# Side-chain replacements in a minibinder for a MerR family regulator

The target is a MerR family transcriptional regulator from Betaproteobacteria.

Target sequence: MNLQSTTAVWLNGDGVCQIEYLAEISGLSLDEIEDLIDNEVINPVDPAQSPRMFALEGVATAQMARRLRDDFLLDRHGLALALTLMRRVTQLESELQALRARAGRV

Starting binder sequence: SEIEEELEKLADKLIEIVEEVLTLLEALSPEVYKEKAKIFEEALKIENPFEKFLKLAELLASIFKFLGENMGGAGEEFKEKFERIIETFKEIEN

Predicted structure:
């Protein structure tokens, strides 16, 4: 069996992949990816479709999750917390930059 | 003012982030947790919303500086984000 044929869906030019490819390229276990989906850190393109498909944004998030896990030696719960924190910090930065733009007009 | 109200809302969000970061820090280094938790309690007593926000952001940057020095590149990424937040905030204050 050629593993390249299993991953061909990703390379079809649509920019989406199945969960197995996501696990392969990120280095996370399927259980870890399911935890990220359950915590809405990674979301499938269409949650009602089977099989679930994930975009490049989900790939990048999974790869960052792998780095966070390894750098901080996180268990499953700690990883979900760390990724939620990164999302919140990014949102805070965006809101503060928007406020700076309004203050600059005064 | 309206800008002060927005900063108070952002400070509340920052407090939530500090609480979650301290939970993570407690699991990783209880001794550093105790030090940073004391600074957090002192920051919560600050009444000036600009000073409070700045103190909280500086606290987070120091925590992630520690994590980046001891835990690898992911801590440095968080530290850089908070350094940008601090710089943006100082531009608003001026």
């Amino acid at each position: 069996m050629n593993l390249q044929s299993t991953t061909a869906v990703w390379l079809n030019g649509d920019g989406v992949c199945q969960i197995e490819y996501l696990a392969e390229i990120s280095g996370l276990s399927l259980d870890e990816i399911e935890d990220l989906i359950d915590n809405e850190v990674i979301n499938p393109v269409d949650p009602a479709q089977s099989p679930r498909m994930f975009a490049l944004e989900g790939v990048a998030t999974a790869q960052m999750a792998r780095r966070l896990r390894d750098d901080f030696l996180l268990d499953r719960h700690g990883l979900a917390l760390a990724l939620t924190l990164m999302r919140r910090v990014t949102q805070l930065e965006s809101e503060l930059q928007a406020l700076r733009a309004r203050a600059g007009r005064v | 003012s309206e800008i002060e109200e927005e900063l108070e809302k952002l400070a509340d969000k920052l407090i939530e982030i500090v609480e979650e970061v301290l939970t993570l820090l407690e699991a990783l280094s209880p001794e550093v947790y105790k030090e940073k938790a004391k600074i957090f309690e002192e920051a919560l007593k600050i009444e000036n919303p600009f000073e409070k926000f700045l103190k909280l952001a500086e606290l987070l940057a120091s925590i992630f500086k520690f994590l980046g020095e001891n835990m690898g590149g992911a801590g440095e990424e968080f530290k850089e984000k908070f350094e940008r937040i601090i710089e943006t905030f100082k531009e608003i204050e001026n």

The site is mostly helical. It runs from the target's Leu68, Asp71 and Phe72 along a hydrophobic stripe of Leu81, Leu85, Val89, Leu92, Leu96 and Leu99, bordered by charged residues such as Arg88, Glu93, Glu95 and Arg100. The 94-residue binder meets it mainly with helices 1 and 4, helped by helix 3.

Each round modifies the running best and is compared with it. All structures and outcomes here are a model's predictions, plausible but untested by experiment.

## Round 1: Arg84 to Asn

Replacing the binder's Arg84 with Asn leaves the prediction about level, so the starting design remains the running best. Arginine on helix 4 forms a salt bridge with target Glu93, which the shorter, neutral asparagine only grazes. This bridge appears to contribute little.

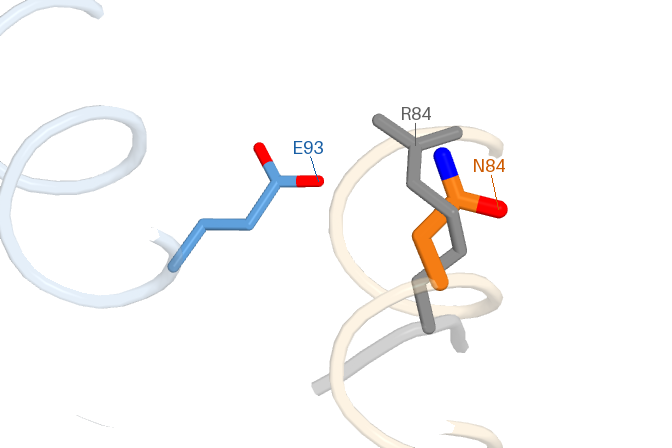
Arg84 to Asn beside target Glu93, with the old side chain gray, the new one orange and target residues blue. Throughout, dashed lines are the polar contacts of just the one model drawn; the text follows the consensus of the predictions, so the two can differ.

## Round 2: Phe78 to Ile

Phe78 to Ile scores about the same and is not kept. The helix 4 ring lies against target Leu85, Met86 and Val89. Isoleucine is also hydrophobic, but its placement is uncertain, so contacts cannot explain the tie.

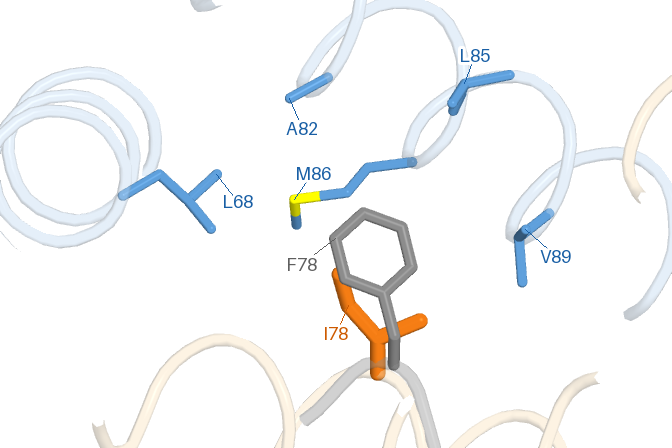
Phe78 to Ile among target Leu68, Leu85, Met86 and Val89.

## Round 3: Glu5 to Lys, Met71 to Phe, Arg84 to Ser, Thr88 to Val

Together, these four replacements make no clear difference to the prediction and are set aside. Binder position 5 has no steady target contact in either form. Phe71 only brushes target Asp71 and Phe72, and Ser84 gives up the bridge to target Glu93. Val88 keeps threonine's contacts with target Leu96, Gln97 and Arg100. Individual gains and losses could be cancelling.

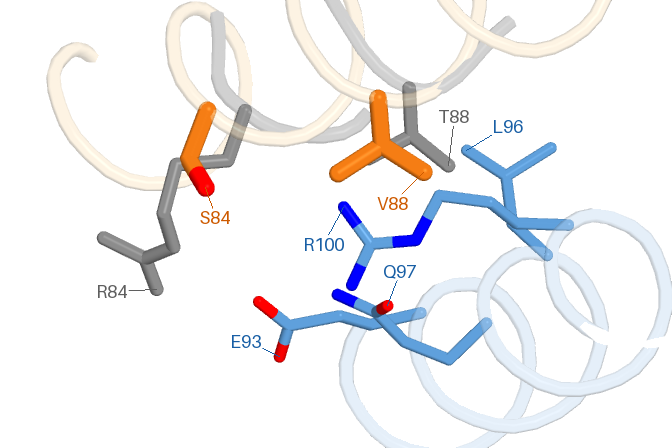
Thr88 to Val and Arg84 to Ser with target Glu93, Leu96, Gln97 and Arg100.

## Round 4: Glu77 to Asp

Glu77 to Asp ties with the running best and is not adopted. Glutamate on helix 4 rests against target Met86. Aspartate retains the charge with less reach, but the model gives no reliable picture of its contacts.

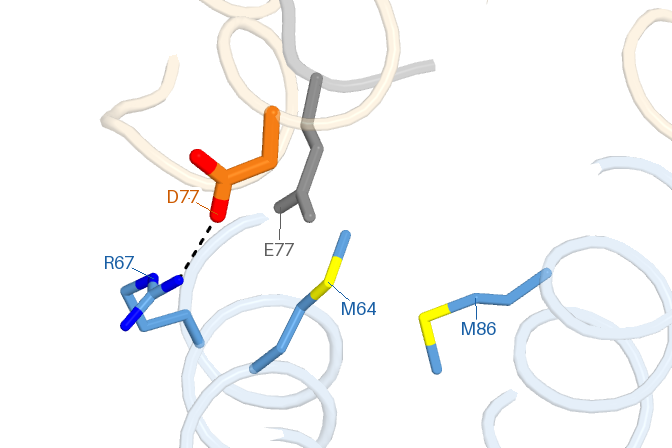
Glu77 to Asp near target Met64, Arg67 and Met86.

## Round 5: Leu10 to Ile

With Leu10 to Ile, predicted binding is essentially unchanged, and leucine stays. From helix 1 it touches target Leu92, Glu95 and Leu96. Conserved size and hydrophobicity may explain the tolerance, although the variant's pose is unresolved.

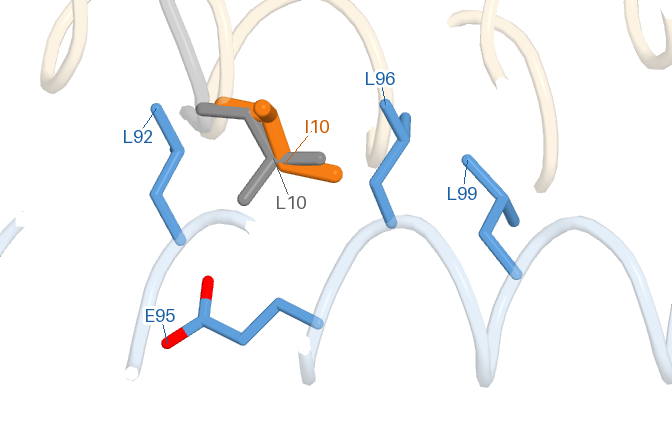
Leu10 to Ile facing target Leu92, Glu95, Leu96 and Leu99.

## Round 6: Phe53 to Pro, Ala74 to Leu, Phe82 to Leu, Ile92 to Gln

This combination comes out behind in the prediction and is dropped. Beforehand, binder Phe53 meets target Leu96, binder Ala74 sits against target Leu68, Asp71 and Phe72, binder Phe82 meets target Val89, and binder Ile92 covers target Leu96, Leu99 and Arg100. The variant cannot be placed reliably. Proline may disturb helix 3, and glutamine may suit the leucines poorly, but no single cause is isolated.

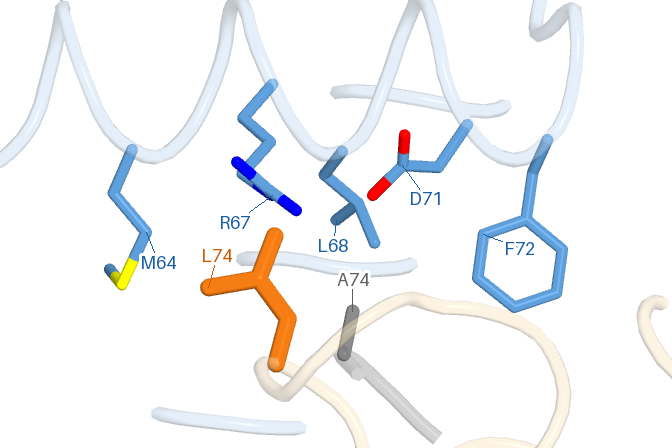
Ala74 to Leu with target Met64, Arg67, Leu68, Asp71 and Phe72.

## Round 7: Met71 to Phe

With Met71 to Phe alone, the design is expected to be a stronger binder and becomes the running best. Methionine on helix 3 touches target Phe72, while the ring reaches both Phe72 and Leu73. A broad, rigid aromatic surface plausibly covers this hydrophobic patch better. Elsewhere, binder Ile17 gains target Leu85 while some other contacts lapse. The same replacement brings no net gain in round 3, so its benefit may depend on its company.

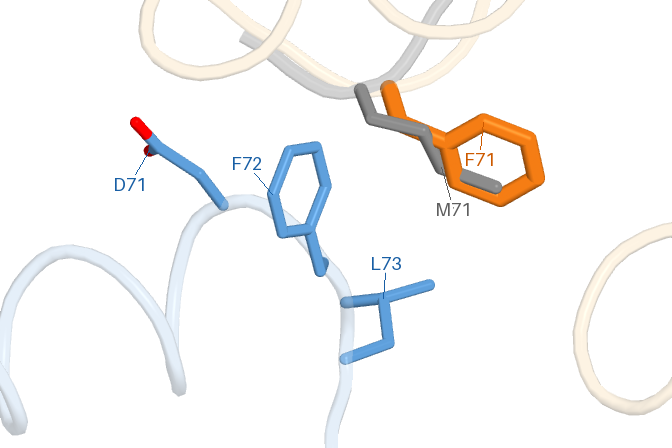
Met71 to Phe beside target Asp71, Phe72 and Leu73.

## Round 8: Phe82 to Asp

Phe82 to Asp is inferior by the score and is rejected. The helix 4 ring leans on target Val89, and the variant has no dependable pose. A small, charged side chain probably suits this nonpolar setting poorly.

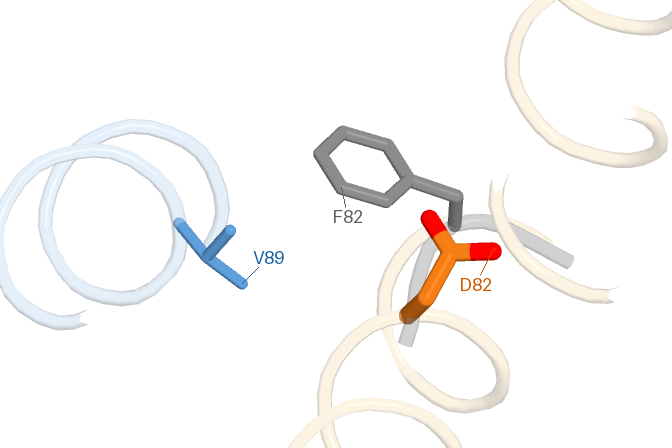
Phe82 to Asp next to target Val89.

## Round 9: Glu20 to Ile

Glu20 to Ile comes out far ahead in the prediction and joins Phe71 in the running best. Glutamate on helix 1 forms a salt bridge with target Arg88, whereas isoleucine settles against target Leu81, Thr84 and Leu85. Binder Thr23 also reaches target Leu81, although binder Phe71 loses target Leu73. Burying this part of the hydrophobic stripe seems worth much more than the charge pair.

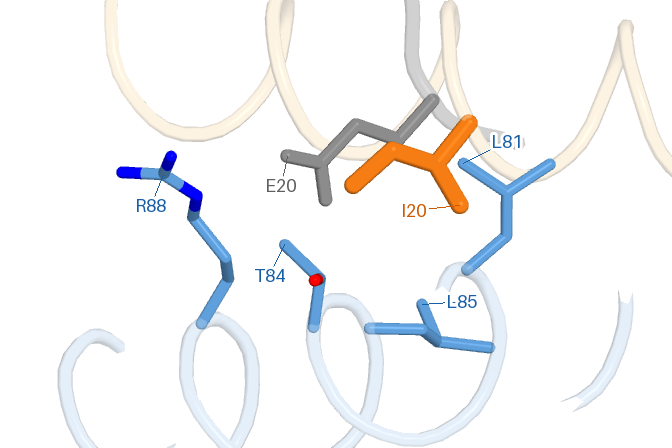
Glu20 to Ile among target Leu81, Thr84, Leu85 and Arg88.

## Round 10: Ile17 to Gln

The Ile17 to Gln variant is expected to be a much weaker binder and is discarded. Isoleucine on helix 1 contacts target Arg88, Val89 and Leu92. Glutamine touches target Leu85 and Arg88 and hydrogen-bonds to the latter's backbone, but leaves Val89 and Leu92. The new bond apparently cannot repay the lost hydrophobic packing.

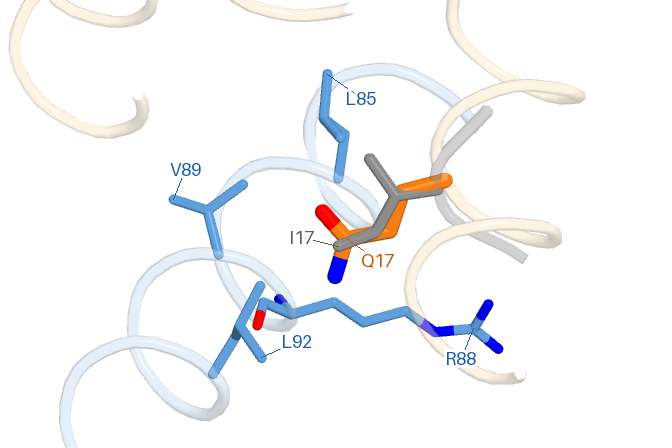
Ile17 to Gln with target Leu85, Arg88, Val89 and Leu92.

## Round 11: Leu10 to Gln, Glu16 to Ile, Phe64 to Ile, Ile92 to Gln

These replacements fall far behind in the prediction, and none is kept. In the running best, Leu10 and Ile92 between them cover target Leu92, Leu96 and Leu99. Binder Glu16 pairs with target Arg88, and binder Phe64 skims target Leu85. Two polar glutamines facing leucines are a plausible cause, but the new pose is uncertain and the effects cannot be separated.

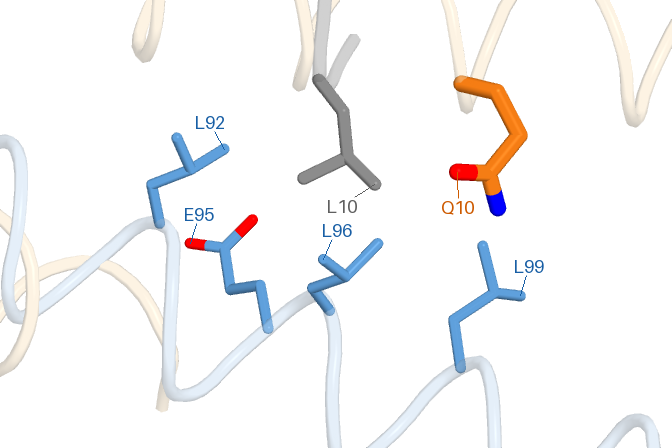
Leu10 to Gln, laid onto the earlier design's pose, near target Leu92, Glu95, Leu96 and Leu99.

## Round 12: Phe82 to Tyr

Phe82 to Tyr is far inferior by the score, so phenylalanine stays. Both rings touch target Val89, and shifts elsewhere, including binder Leu7 leaving target Leu99, do not explain so large a drop. The hydroxyl may be hard to bury, an inference consistent with the aspartate result in round 8.

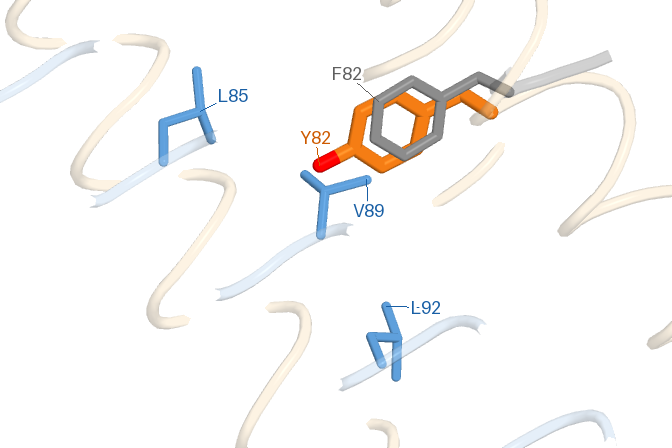
Phe82 to Tyr beside target Leu85, Val89 and Leu92.

## Round 13: Ile3 to Tyr, Glu6 to Asp, Lys81 to Arg, Thr88 to Val

This set is superior by the score, and all four replacements enter the running best. Tyr3, in the binder's opening loop, keeps target Leu99 and adds Ala103. Arg81 on helix 4 preserves the salt bridge to target Glu93, while also lying against Val89 and hydrogen-bonding to Thr90, as its broad charged group permits.

Asp6 retains target Leu99 and the bridge to Arg102, and Val88 retains target Leu96 and Arg100. The added contacts may account for the gain, but no replacement can be credited alone.

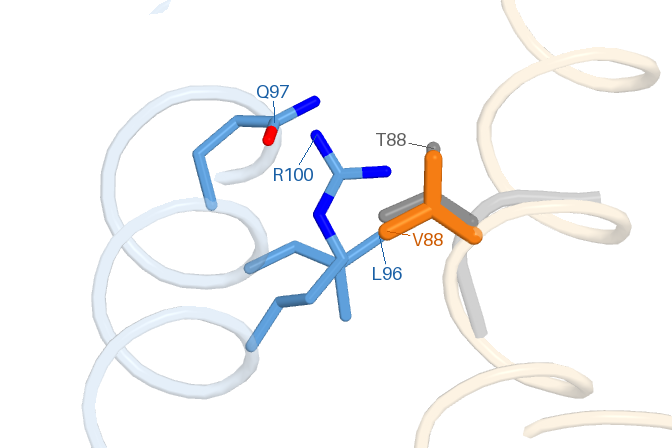
Thr88 to Val facing target Leu96, Gln97 and Arg100.

## Round 14: Leu28 to Pro

Leu28 to Pro is expected to give a weaker binder and is not retained. Either residue touches target Phe72, but with proline, binder Gly73 loses its backbone hydrogen bond to target Asp71, and binder Ala74 its packing there. Proline may distort helix 1 and unsettle this end of the interface.

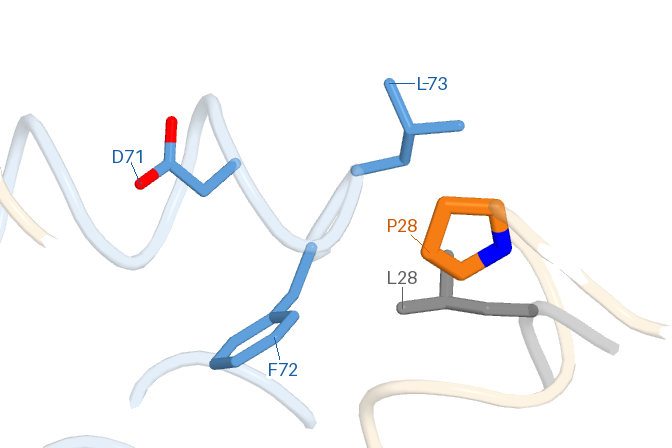
Leu28 to Pro near target Asp71, Phe72 and Leu73.

## Round 15: Gly72 to Ser

Gly72 to Ser comes out behind in the prediction, and glycine stays. This loop position hardly meets target Asp71 in either form, yet binder Leu14, Phe71 and Phe78 lose target Leu92, Phe72 and Leu85, respectively. The turn into helix 4 may need glycine's backbone freedom.

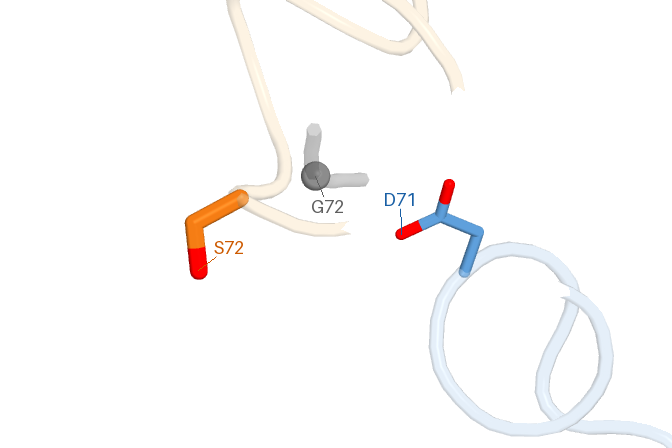
Gly72 to Ser beside target Asp71.

## Round 16: Tyr3 to Thr

Tyr3 to Thr scores on a par with the running best, which stands. Threonine gives up tyrosine's contacts with target Leu99 and Ala103 and makes no lasting ones of its own. The ring therefore seems unnecessary for the gain in round 13.

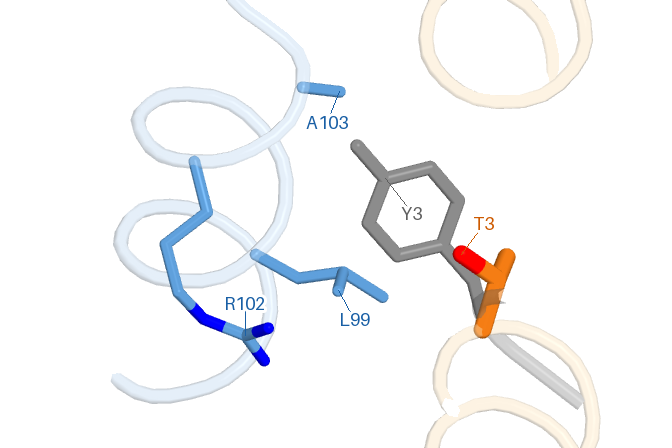
Tyr3 to Thr with target Leu99, Arg102 and Ala103.

## Round 17: Phe89 to Leu

Phe89 to Leu leaves predicted binding much the same and is not carried forward. The smaller helix 4 side chain nearly loses target Leu96, while binder Leu7 and Leu10 regain target Leu99 and Leu92, respectively, perhaps in compensation.

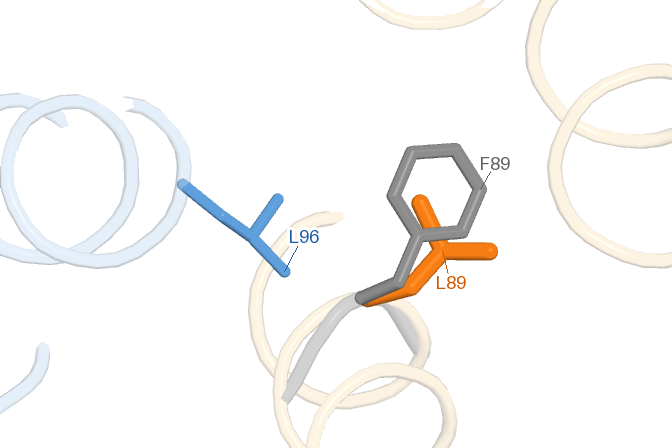
Phe89 to Leu next to target Leu96.

## Round 18: Ala74 to Val

Ala74 to Val comes out level in the prediction, and alanine remains. Valine keeps the contacts with target Leu68 and Asp71, including the backbone hydrogen bond, and adds target Met64, Arg67 and Phe72. Binder Phe64, Glu77 and Phe78 lose packing, which may offset the wider reach.

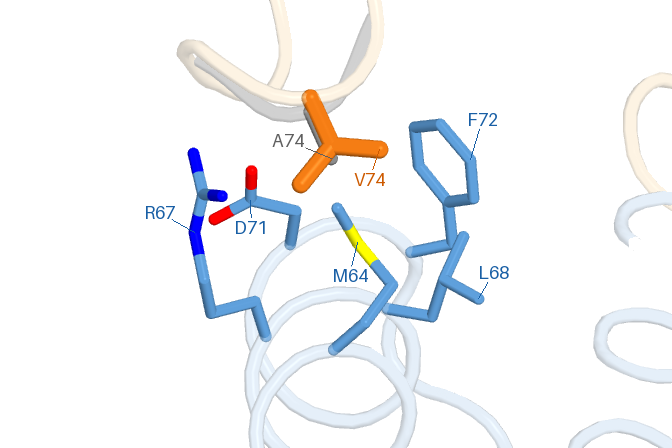
Ala74 to Val among target Met64, Arg67, Leu68, Asp71 and Phe72.

## The resulting design and the target's preferences

The overall best is the round 13 design, which carries Tyr3, Asp6, Ile20, Phe71, Arg81 and Val88. It is expected to be a much stronger binder than the start, and its interface is modelled with confidence.

Final binder sequence: SEYEEDLEKLADKLIEIVEIVLTLLEALSPEVYKEKAKIFEEALKIENPFEKFLKLAELLASIFKFLGENFGGAGEEFKERFERIIEVFKEIEN

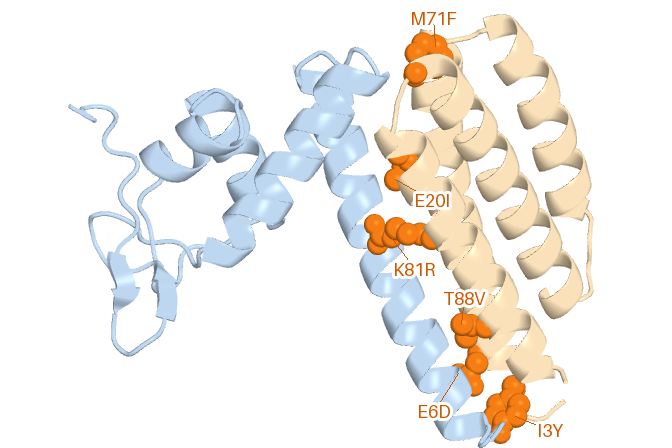
The final complex, with the target pale blue, the binder pale orange and side chains that differ from the start as orange spheres.

The predictions favor hydrophobic coverage of the target's stripe from Leu81 to Leu99. The clearest preferences are for isoleucine at binder positions 17 and 20 and phenylalanine at 82, with binder Phe71 covering target Phe72. Binder Phe78, Ile85 and Ile92 extend the nonpolar face, although their individual importance is not established.

Along the edges, the favored design pairs binder Asp6, Lys13, Glu16, Arg81 and Glu91 with opposite charges on the target, but a salt bridge at binder position 20 or 84 appears dispensable. Binder positions 3, 74 and 89 tolerate the single replacements tried.

The predictions argue against polar groups at binder positions 17, 20 and 82, even a tyrosine hydroxyl at 82. They also favor keeping proline out of position 28 and glycine at 72, beside the binder backbone that hydrogen-bonds to target Asp71.